The site on the nucleoplasmin-like domain-containing protein from Entamoeba posed a problem of mixed chemistry. Its strands and helices displayed methionines, leucines and other nonpolar side chains among charged groups and exposed backbone. A binder had to cover the greasy surface without burying polar groups unpaired.

Target sequence: MKIVSFNLNNKKPLKITTVHSQYILRTISYSGDDSIVVFIVPEGKKPMRICRMNGSGSSEYLLPIDKNVSFMLKGKGTVTLTFTEHLLVSNDDTVSYMCDVITESDREKML

The starting design was a 67-residue minibinder with two helices joined by a loop: MSKKEKEKKFKLKLFKIVAKKLSKEFKKTLDKIIKENDNEESFDKESKKWKVKQFKRFLKNLKKQVQ

Here is the predicted structure of the unmutated complex.
Amino acid sequence: MKIVSFNLNNKKPLKITTVHSQYILRTISYSGDDSIVVFIVPEGKKPMRICRMNGSGSSEYLLPIDKNVSFMLKGKGTVTLTFTEHLLVSNDDTVSYMCDVITESDREKML
Amino acid sequence: MSKKEKEKKFKLKLFKIVAKKLSKEFKKTLDKIIKENDNEESFDKESKKWKVKQFKRFLKNLKKQVQ
Repeated sequence: MKIVSFNLNNKKPLKITTVHSQYILRTISYSGDDSIVVFIVPEGKKPMRICRMNGSGSSEYLLPIDKNVSFMLKGKGTVTLTFTEHLLVSNDDTVSYMCDVITESDREKML
Repeated sequence: MSKKEKEKKFKLKLFKIVAKKLSKEFKKTLDKIIKENDNEESFDKESKKWKVKQFKRFLKNLKKQVQ
């Protein structure tokens, strides 16, 4: 599991293209003092709001992205989008990911 | 039961636990996004359907990869 981050500002959209990887949006964070809105724009669809912030903050998500999407920012400054990236193309990679998801308590339920 | 059957049963049990945990986290995400859009119109229905489709496809792929 890799953690990847991208910066998004209001000057141009951020385009995420997935080929062999599964990206999952996990965090949107902003360290400015403006009122901002973050949009996700799936290919061929209208922009959808996913986050509003007044001043600095962060918000947690679990939103899988499995085809071309763009992100847009309304407001001043820069937002950081953090994803987890997975090569979920094999049994071993998938099992490893799932083991990372569960807690110690969950492991005990399997025993 | 063979080693192969025990291993497959373990992976499916793991998947069920993981799917439950991820579904709870996804519901939090979905509820948050709905709140951010102030509830509205046909736009919210299509947005929700797209997000649910992405999550369901993700879970289906996880299950497929461990079978």

All structures and effects on binding came from a structure prediction model, so they were plausible guesses rather than measurements. Each mutant was made from the template, meaning the best binder so far, and compared with it.

## Mutant 1: V66I

Binder V66, at the end of helix 2, lay against target T94 and M98. Isoleucine left predicted binding about the same. It kept both contacts and added a backbone hydrogen bond to target N91, so the extra methyl group apparently found little new to cover.

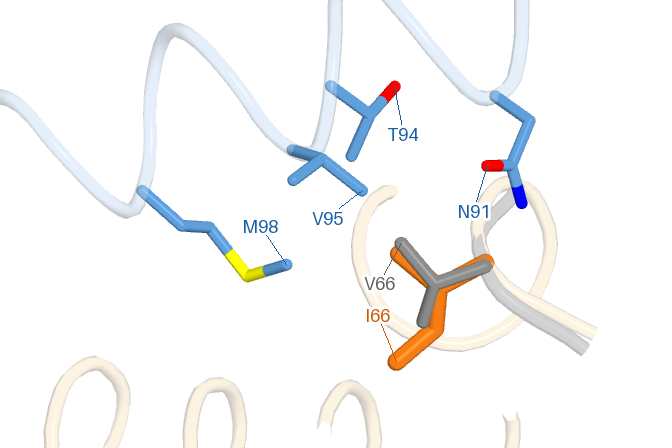
V66I beside target N91, T94 and M98, with the old side chain gray, the new one orange and target residues blue. Throughout, dashed lines are the polar contacts of just the one model drawn; only those that persist from model to model count as bonds in the text.

## Mutant 2: Q65N

Q65 in binder helix 2 touched target L88, V89 and T94, and its backbone hydrogen-bonded to target N91. The modelled interaction held steady with asparagine. The shorter amide retained the T94 and N91 contacts and bonded to the L88 backbone, perhaps offsetting the lost packing.

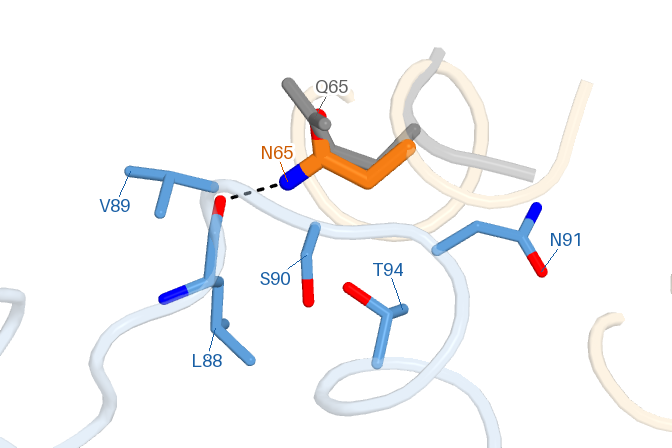
Q65N with target L88, V89, N91 and T94.

## Mutant 3: L62M

Binder L62, in helix 2, rested on target L88 and Y97. By the model, the mutant was about as likely to bind as the template. Methionine reached target T94, Y97 and M98, seemingly trading one patch for a comparable one.

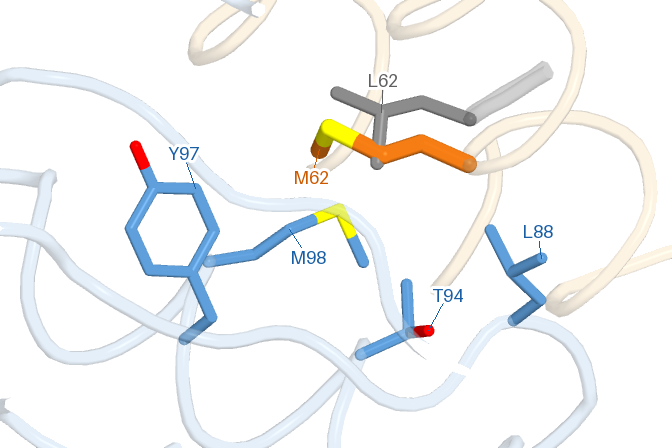
L62M among target L88, T94, Y97 and M98.

## Mutant 4: E36D and L62V

E36 in binder helix 1 touched target C51 and held target R52 through a salt bridge and a bond to its backbone. Binder L62 met target L88 and Y97. Shortening both had little predicted effect. D36 only grazed the target, V62 shifted to target T94 and M98, and binder K32 lost its hydrogen bonds, suggesting that these polar links were dispensable.

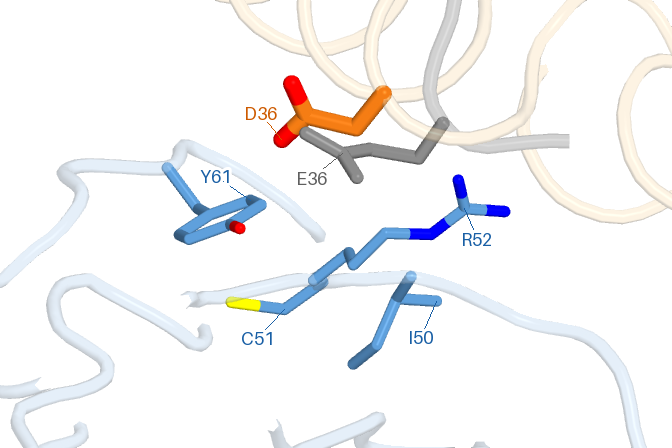
E36D near target C51, R52 and Y61.

## Mutant 5: K35M

Binder K35, late in helix 1, merely brushed target R52. Methionine was predicted neither to stabilize nor to destabilize the complex. It found no lasting partner, as might be expected at the rim of the interface.

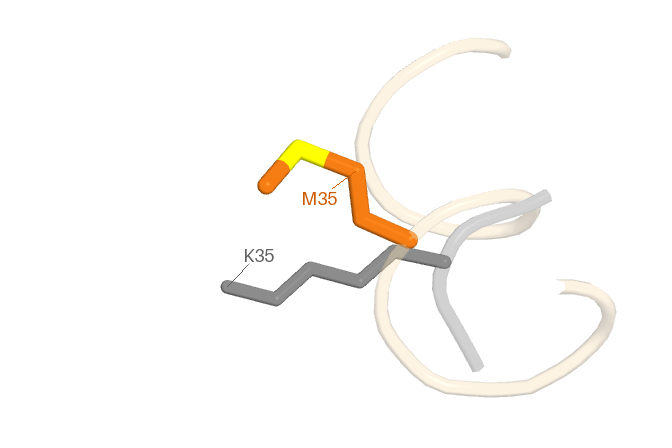
K35M, with no target residue near enough to draw.

## Mutant 6: K9A

K9 in binder helix 1 had no persistent contact with the target. Predicted binding was essentially unchanged with alanine, which made none either. The position probably lay outside the binding face.

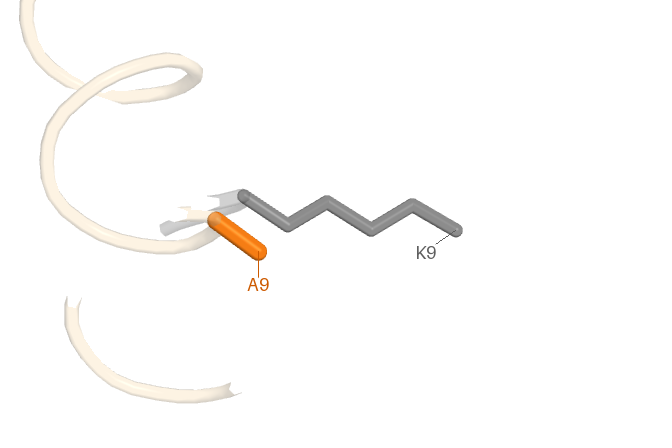
K9A, with no target residue within drawing range.

## Mutant 7: K32M and Q65Y

K32 in binder helix 1 hydrogen-bonded to target S59 and the E60 backbone and lay along target Y61. Binder Q65 contacted target L88, V89, N91 and T94. The modelled interaction became far weaker. M32 kept only Y61, while Y65 spread over target V89, S90, N91 and T94 without the backbone bond. Lost hydrogen bonding and an awkward aromatic ring may both have contributed, but their effects could not be separated.

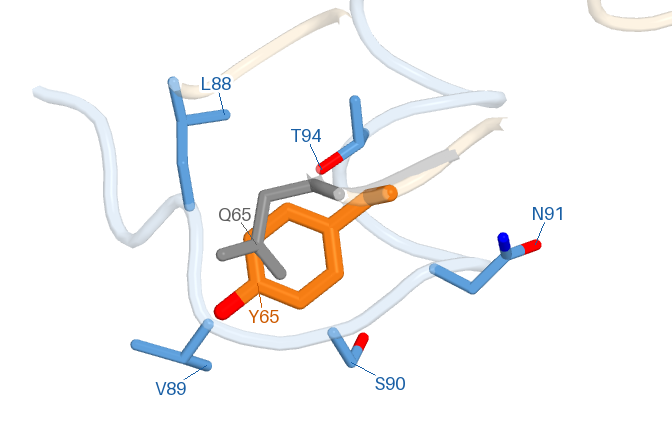
Q65Y against target V89, S90, N91 and T94.

## Mutant 8: K51Y

Binder K51, in helix 2, leaned on target L63. Tyrosine was predicted to improve binding, and this mutant became the template. The ring covered target I40 and M48 as well as L63, and binder E40 gained a salt bridge to target R49. This nonpolar strand surface probably suited an uncharged ring better than a lysine, whose charge is costly to remove from water.

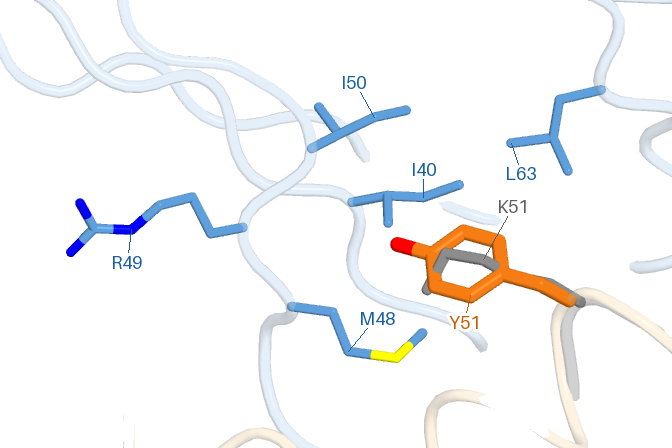
K51Y with target I40, M48 and L63.

## Mutant 9: Q54N

In the new template, Q54 of binder helix 2 skimmed target P64, D66 and K67. Asparagine made no clear difference to predicted binding. It settled on P64, while contacts gained and lost elsewhere may have balanced out.

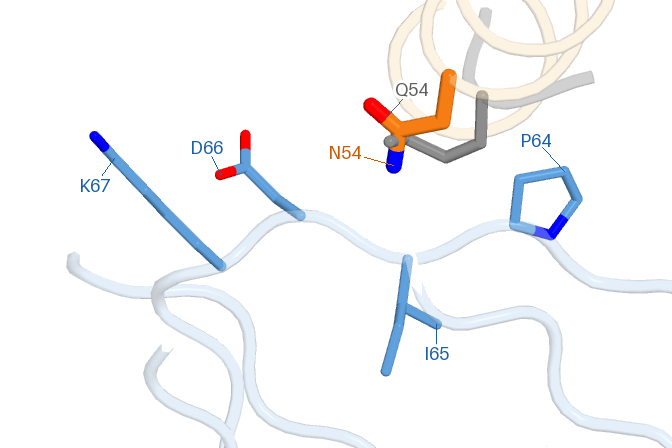
Q54N near target P64, D66 and K67.

## Mutant 10: V52I, R57K and L62M

Along binder helix 2, V52 had no regular partner, R57 paired with target D66 close to the like charge of target K67, and L62 touched target Y97. Together the mutations were predicted to stabilize the complex, and all were carried forward.

I52 still made no steady contact. K57 kept the salt bridge without the close approach to K67, and M62 spanned target T94, Y97 and M98. Less repulsion and broader packing were plausible reasons, but no mutation could be credited individually, and L62M alone had been neutral in the starting design.

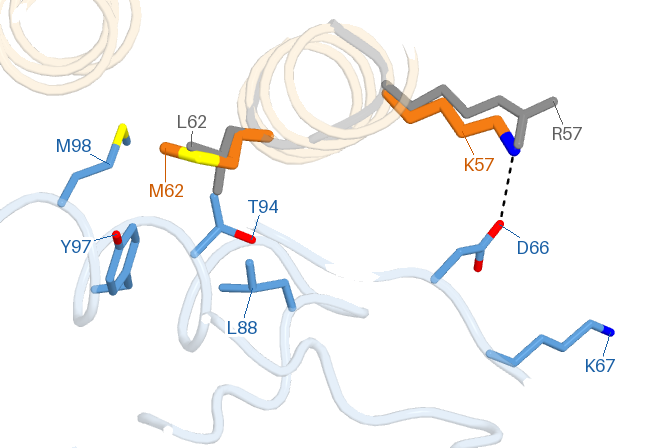
L62M and R57K with target D66, K67, T94, Y97 and M98.

## Mutant 11: E46Q

Binder E46, early in helix 2, did not consistently reach the target. Removing its charge left the modelled interaction much as it was. Glutamine also lacked a partner, suggesting that this charge mattered little.

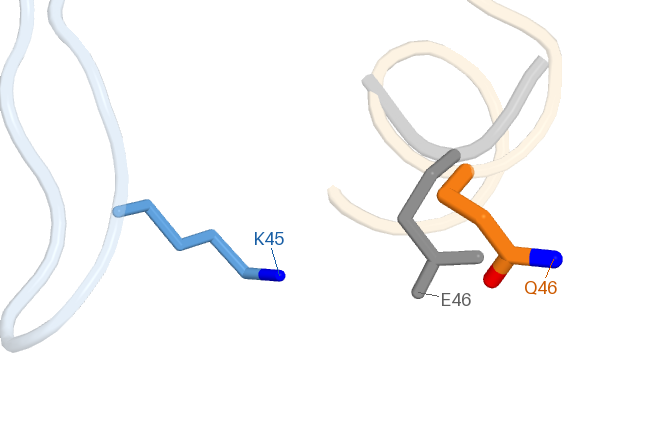
E46Q near target K45.

## Mutant 12: E46I

The same unengaged binder glutamate was changed to a branched nonpolar residue. Binding was neither more nor less likely, by the model. Isoleucine only brushed target K45, probably burying too little surface to matter.

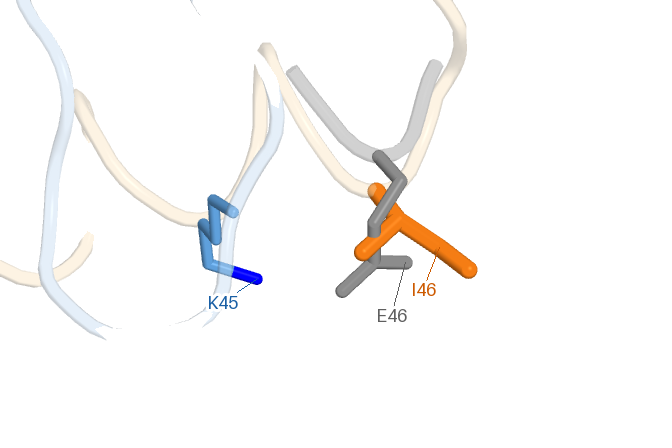
E46I near target K45.

## Mutant 13: L14D

L14 in binder helix 1 sat among target M98, I102 and M110. Aspartate was predicted to impair binding. It retained M110 and formed a salt bridge with target R107, but gave up M98 and I102, and binder F10 and K11 also lost contacts. The new ion pair apparently could not repay the cost of placing a charge in a hydrophobic cluster.

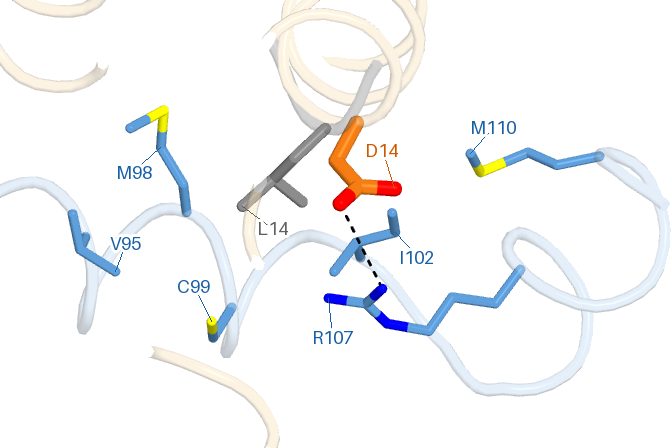
L14D among target M98, I102, R107 and M110.

## Mutant 14: K11R and Y51L

K11 in binder helix 1 hydrogen-bonded to target N91 and touched target V95, while binder Y51 covered target I40, M48 and L63. The modelled interaction got stronger, and both mutations entered the template.

R11 kept only V95, and L51 kept M48 and L63. These reduced contacts did not explain the gain. Leucine may have let the binder settle differently while remaining nonpolar, since binder E25 gained a salt bridge to target R26, but neither mutation was tested alone.

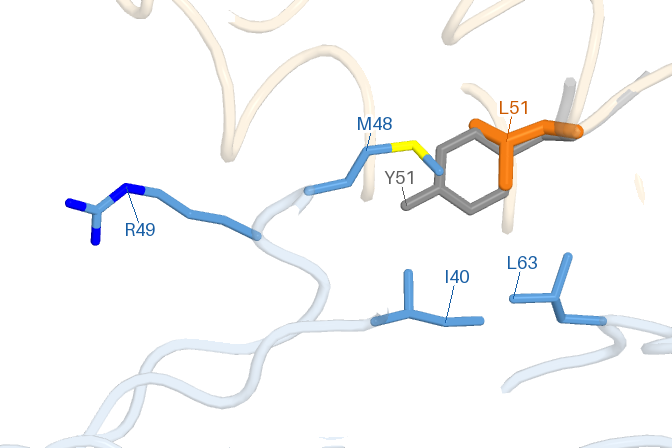
Y51L with target I40, M48 and L63.

## Mutant 15: E40N

E40 in the binder loop formed a salt bridge with target R49. The predicted stability of the complex hardly moved with asparagine. N40 made only glancing contact, but neighboring binder N39 gained a hydrogen bond to R49, possibly compensating.

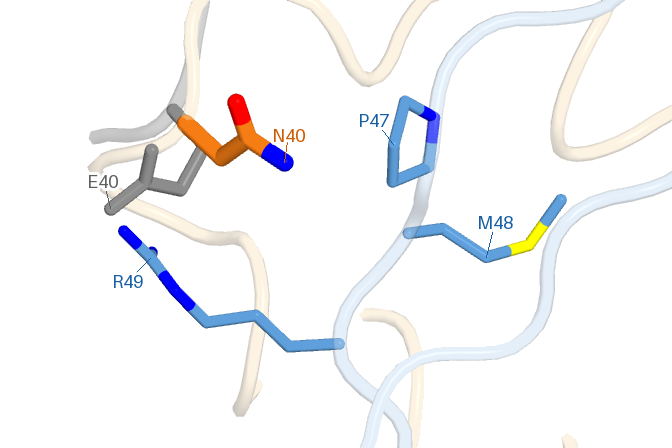
E40N beside target P47, M48 and R49.

## Mutant 16: K21N and Q54H

K21 in binder helix 1 lay on target V101 and paired with target D106. Binder Q54 loosely bordered target Q22 and P64 through D66. The mutant was less likely to bind, by the model. N21 made only a hydrogen bond to D106, H54 bonded to D66, and binder L22 lost V101. Losing the salt bridge and nearby packing was a plausible cause, although histidine could have shared the blame.

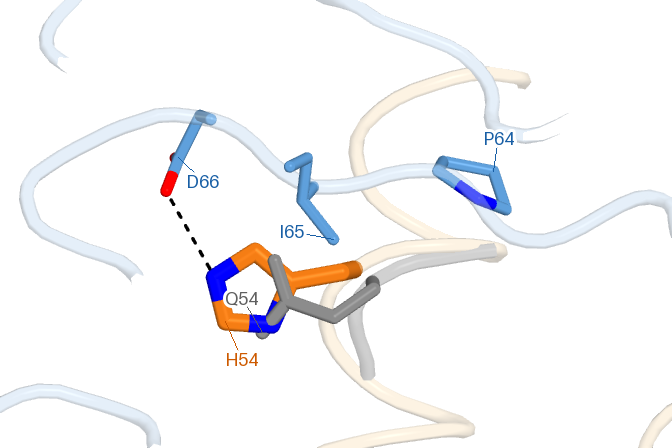
Q54H beside target P64, I65 and D66.

## Mutant 17: I17N, K32L and S47F

In binder helix 1, I17 touched target D106 and M110, and K32 engaged target S59, E60 and Y61. Binder S47, in helix 2, met target M48. The combination was predicted to destabilize the complex. N17 lost its contacts, L32 kept only Y61, and F47 reached target I40 and M48. Binder F10 also left M110, so losses along helix 1 may have outweighed the added aromatic packing.

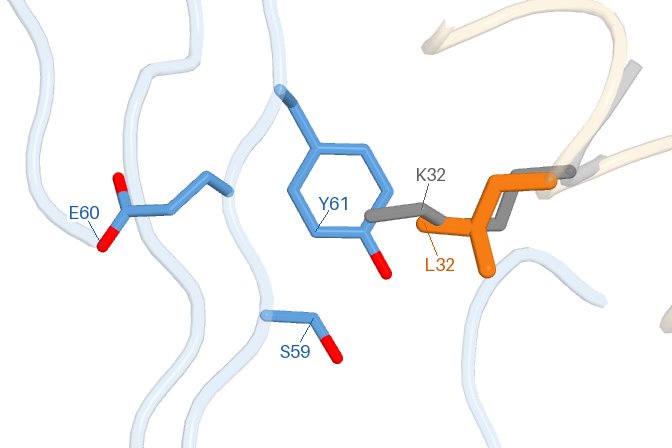
K32L with target S59, E60 and Y61.

## Mutant 18: L14K, E25F and E36R

Along binder helix 1, L14 nestled against target M98, I102 and M110, while E25 and E36 formed salt bridges with target R26 and R52, respectively. The modelled interaction weakened. K14 touched only target V95, F25 lay on target L62 and S105, and R36 met target R49 and R52. A charge at position 14 again seemed unsuitable, though the lost salt bridges and clustered arginines could also have been responsible.

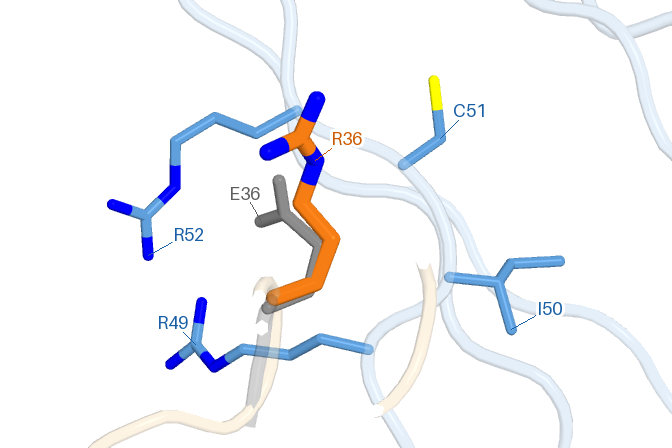
E36R near target R49, C51 and R52.

## Mutant 19: R11K, E40D and Q65A

Binder R11 touched target V95, binder E40 paired with target R49, and binder Q65 bonded to the target backbone at L88 and S90. Predicted binding stayed about level, so the template was retained. K11 regained its bond to target N91, D40 preserved the salt bridge, and A65 still contacted target N91 and T94. This suggested that neither arginine at 11 nor an amide at 65 was essential.

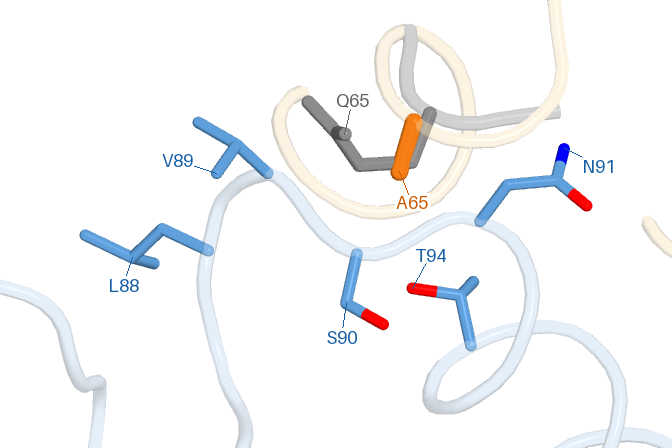
Q65A with target L88, S90, N91 and T94.

## The best design and what the predictions favored

Mutant 14 was the best overall, carrying K11R, K51L, V52I, R57K and L62M relative to the start. Its modelled interaction was far stronger than that of the starting design, and its interface was predicted with confidence.

Final sequence: MSKKEKEKKFRLKLFKIVAKKLSKEFKKTLDKIIKENDNEESFDKESKKWLIKQFKKFLKNMKKQVQ

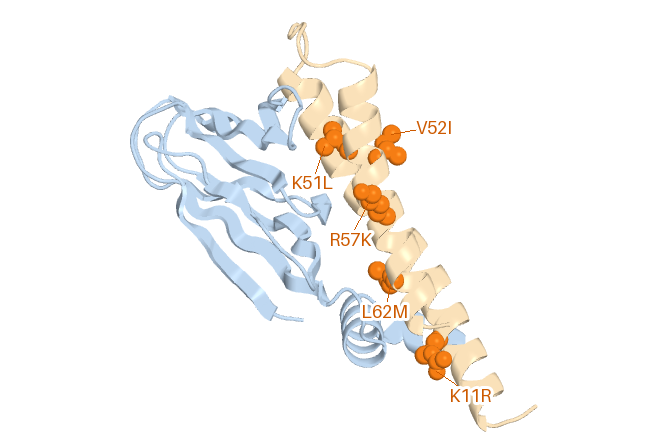
The final complex, with the target pale blue, the binder pale orange and side chains that differ from the start as orange spheres.

The predictions favored nonpolar side chains over both parts of the site. Binder F10, L14, F15, I17, V18, L22 and M62 covered the target's helical surface around Y97, M98, V101, I102 and M110. Binder I33, F43, W50, L51, F55 and F58 covered the strands. At binder position 51, facing target M48 and L63, designs with tyrosine or leucine fared better than those with lysine.

Around this core, the favored design matched charges, with binder K21 and K57 facing target D106 and D66, and binder E25 facing target R26. Binder K32 supplied hydrogen bonds to a target strand. Binder positions 9, 35, 40, 46 and 66 tolerated the mutations tried, as did position 65 with smaller residues.

The clearest thing to avoid was a charge at binder position 14. The predictions also disfavored combinations that made binder I17 polar, replaced K21 or K32, removed the acids at both 25 and 36, or put tyrosine at 65, although none of those changes was tested in isolation.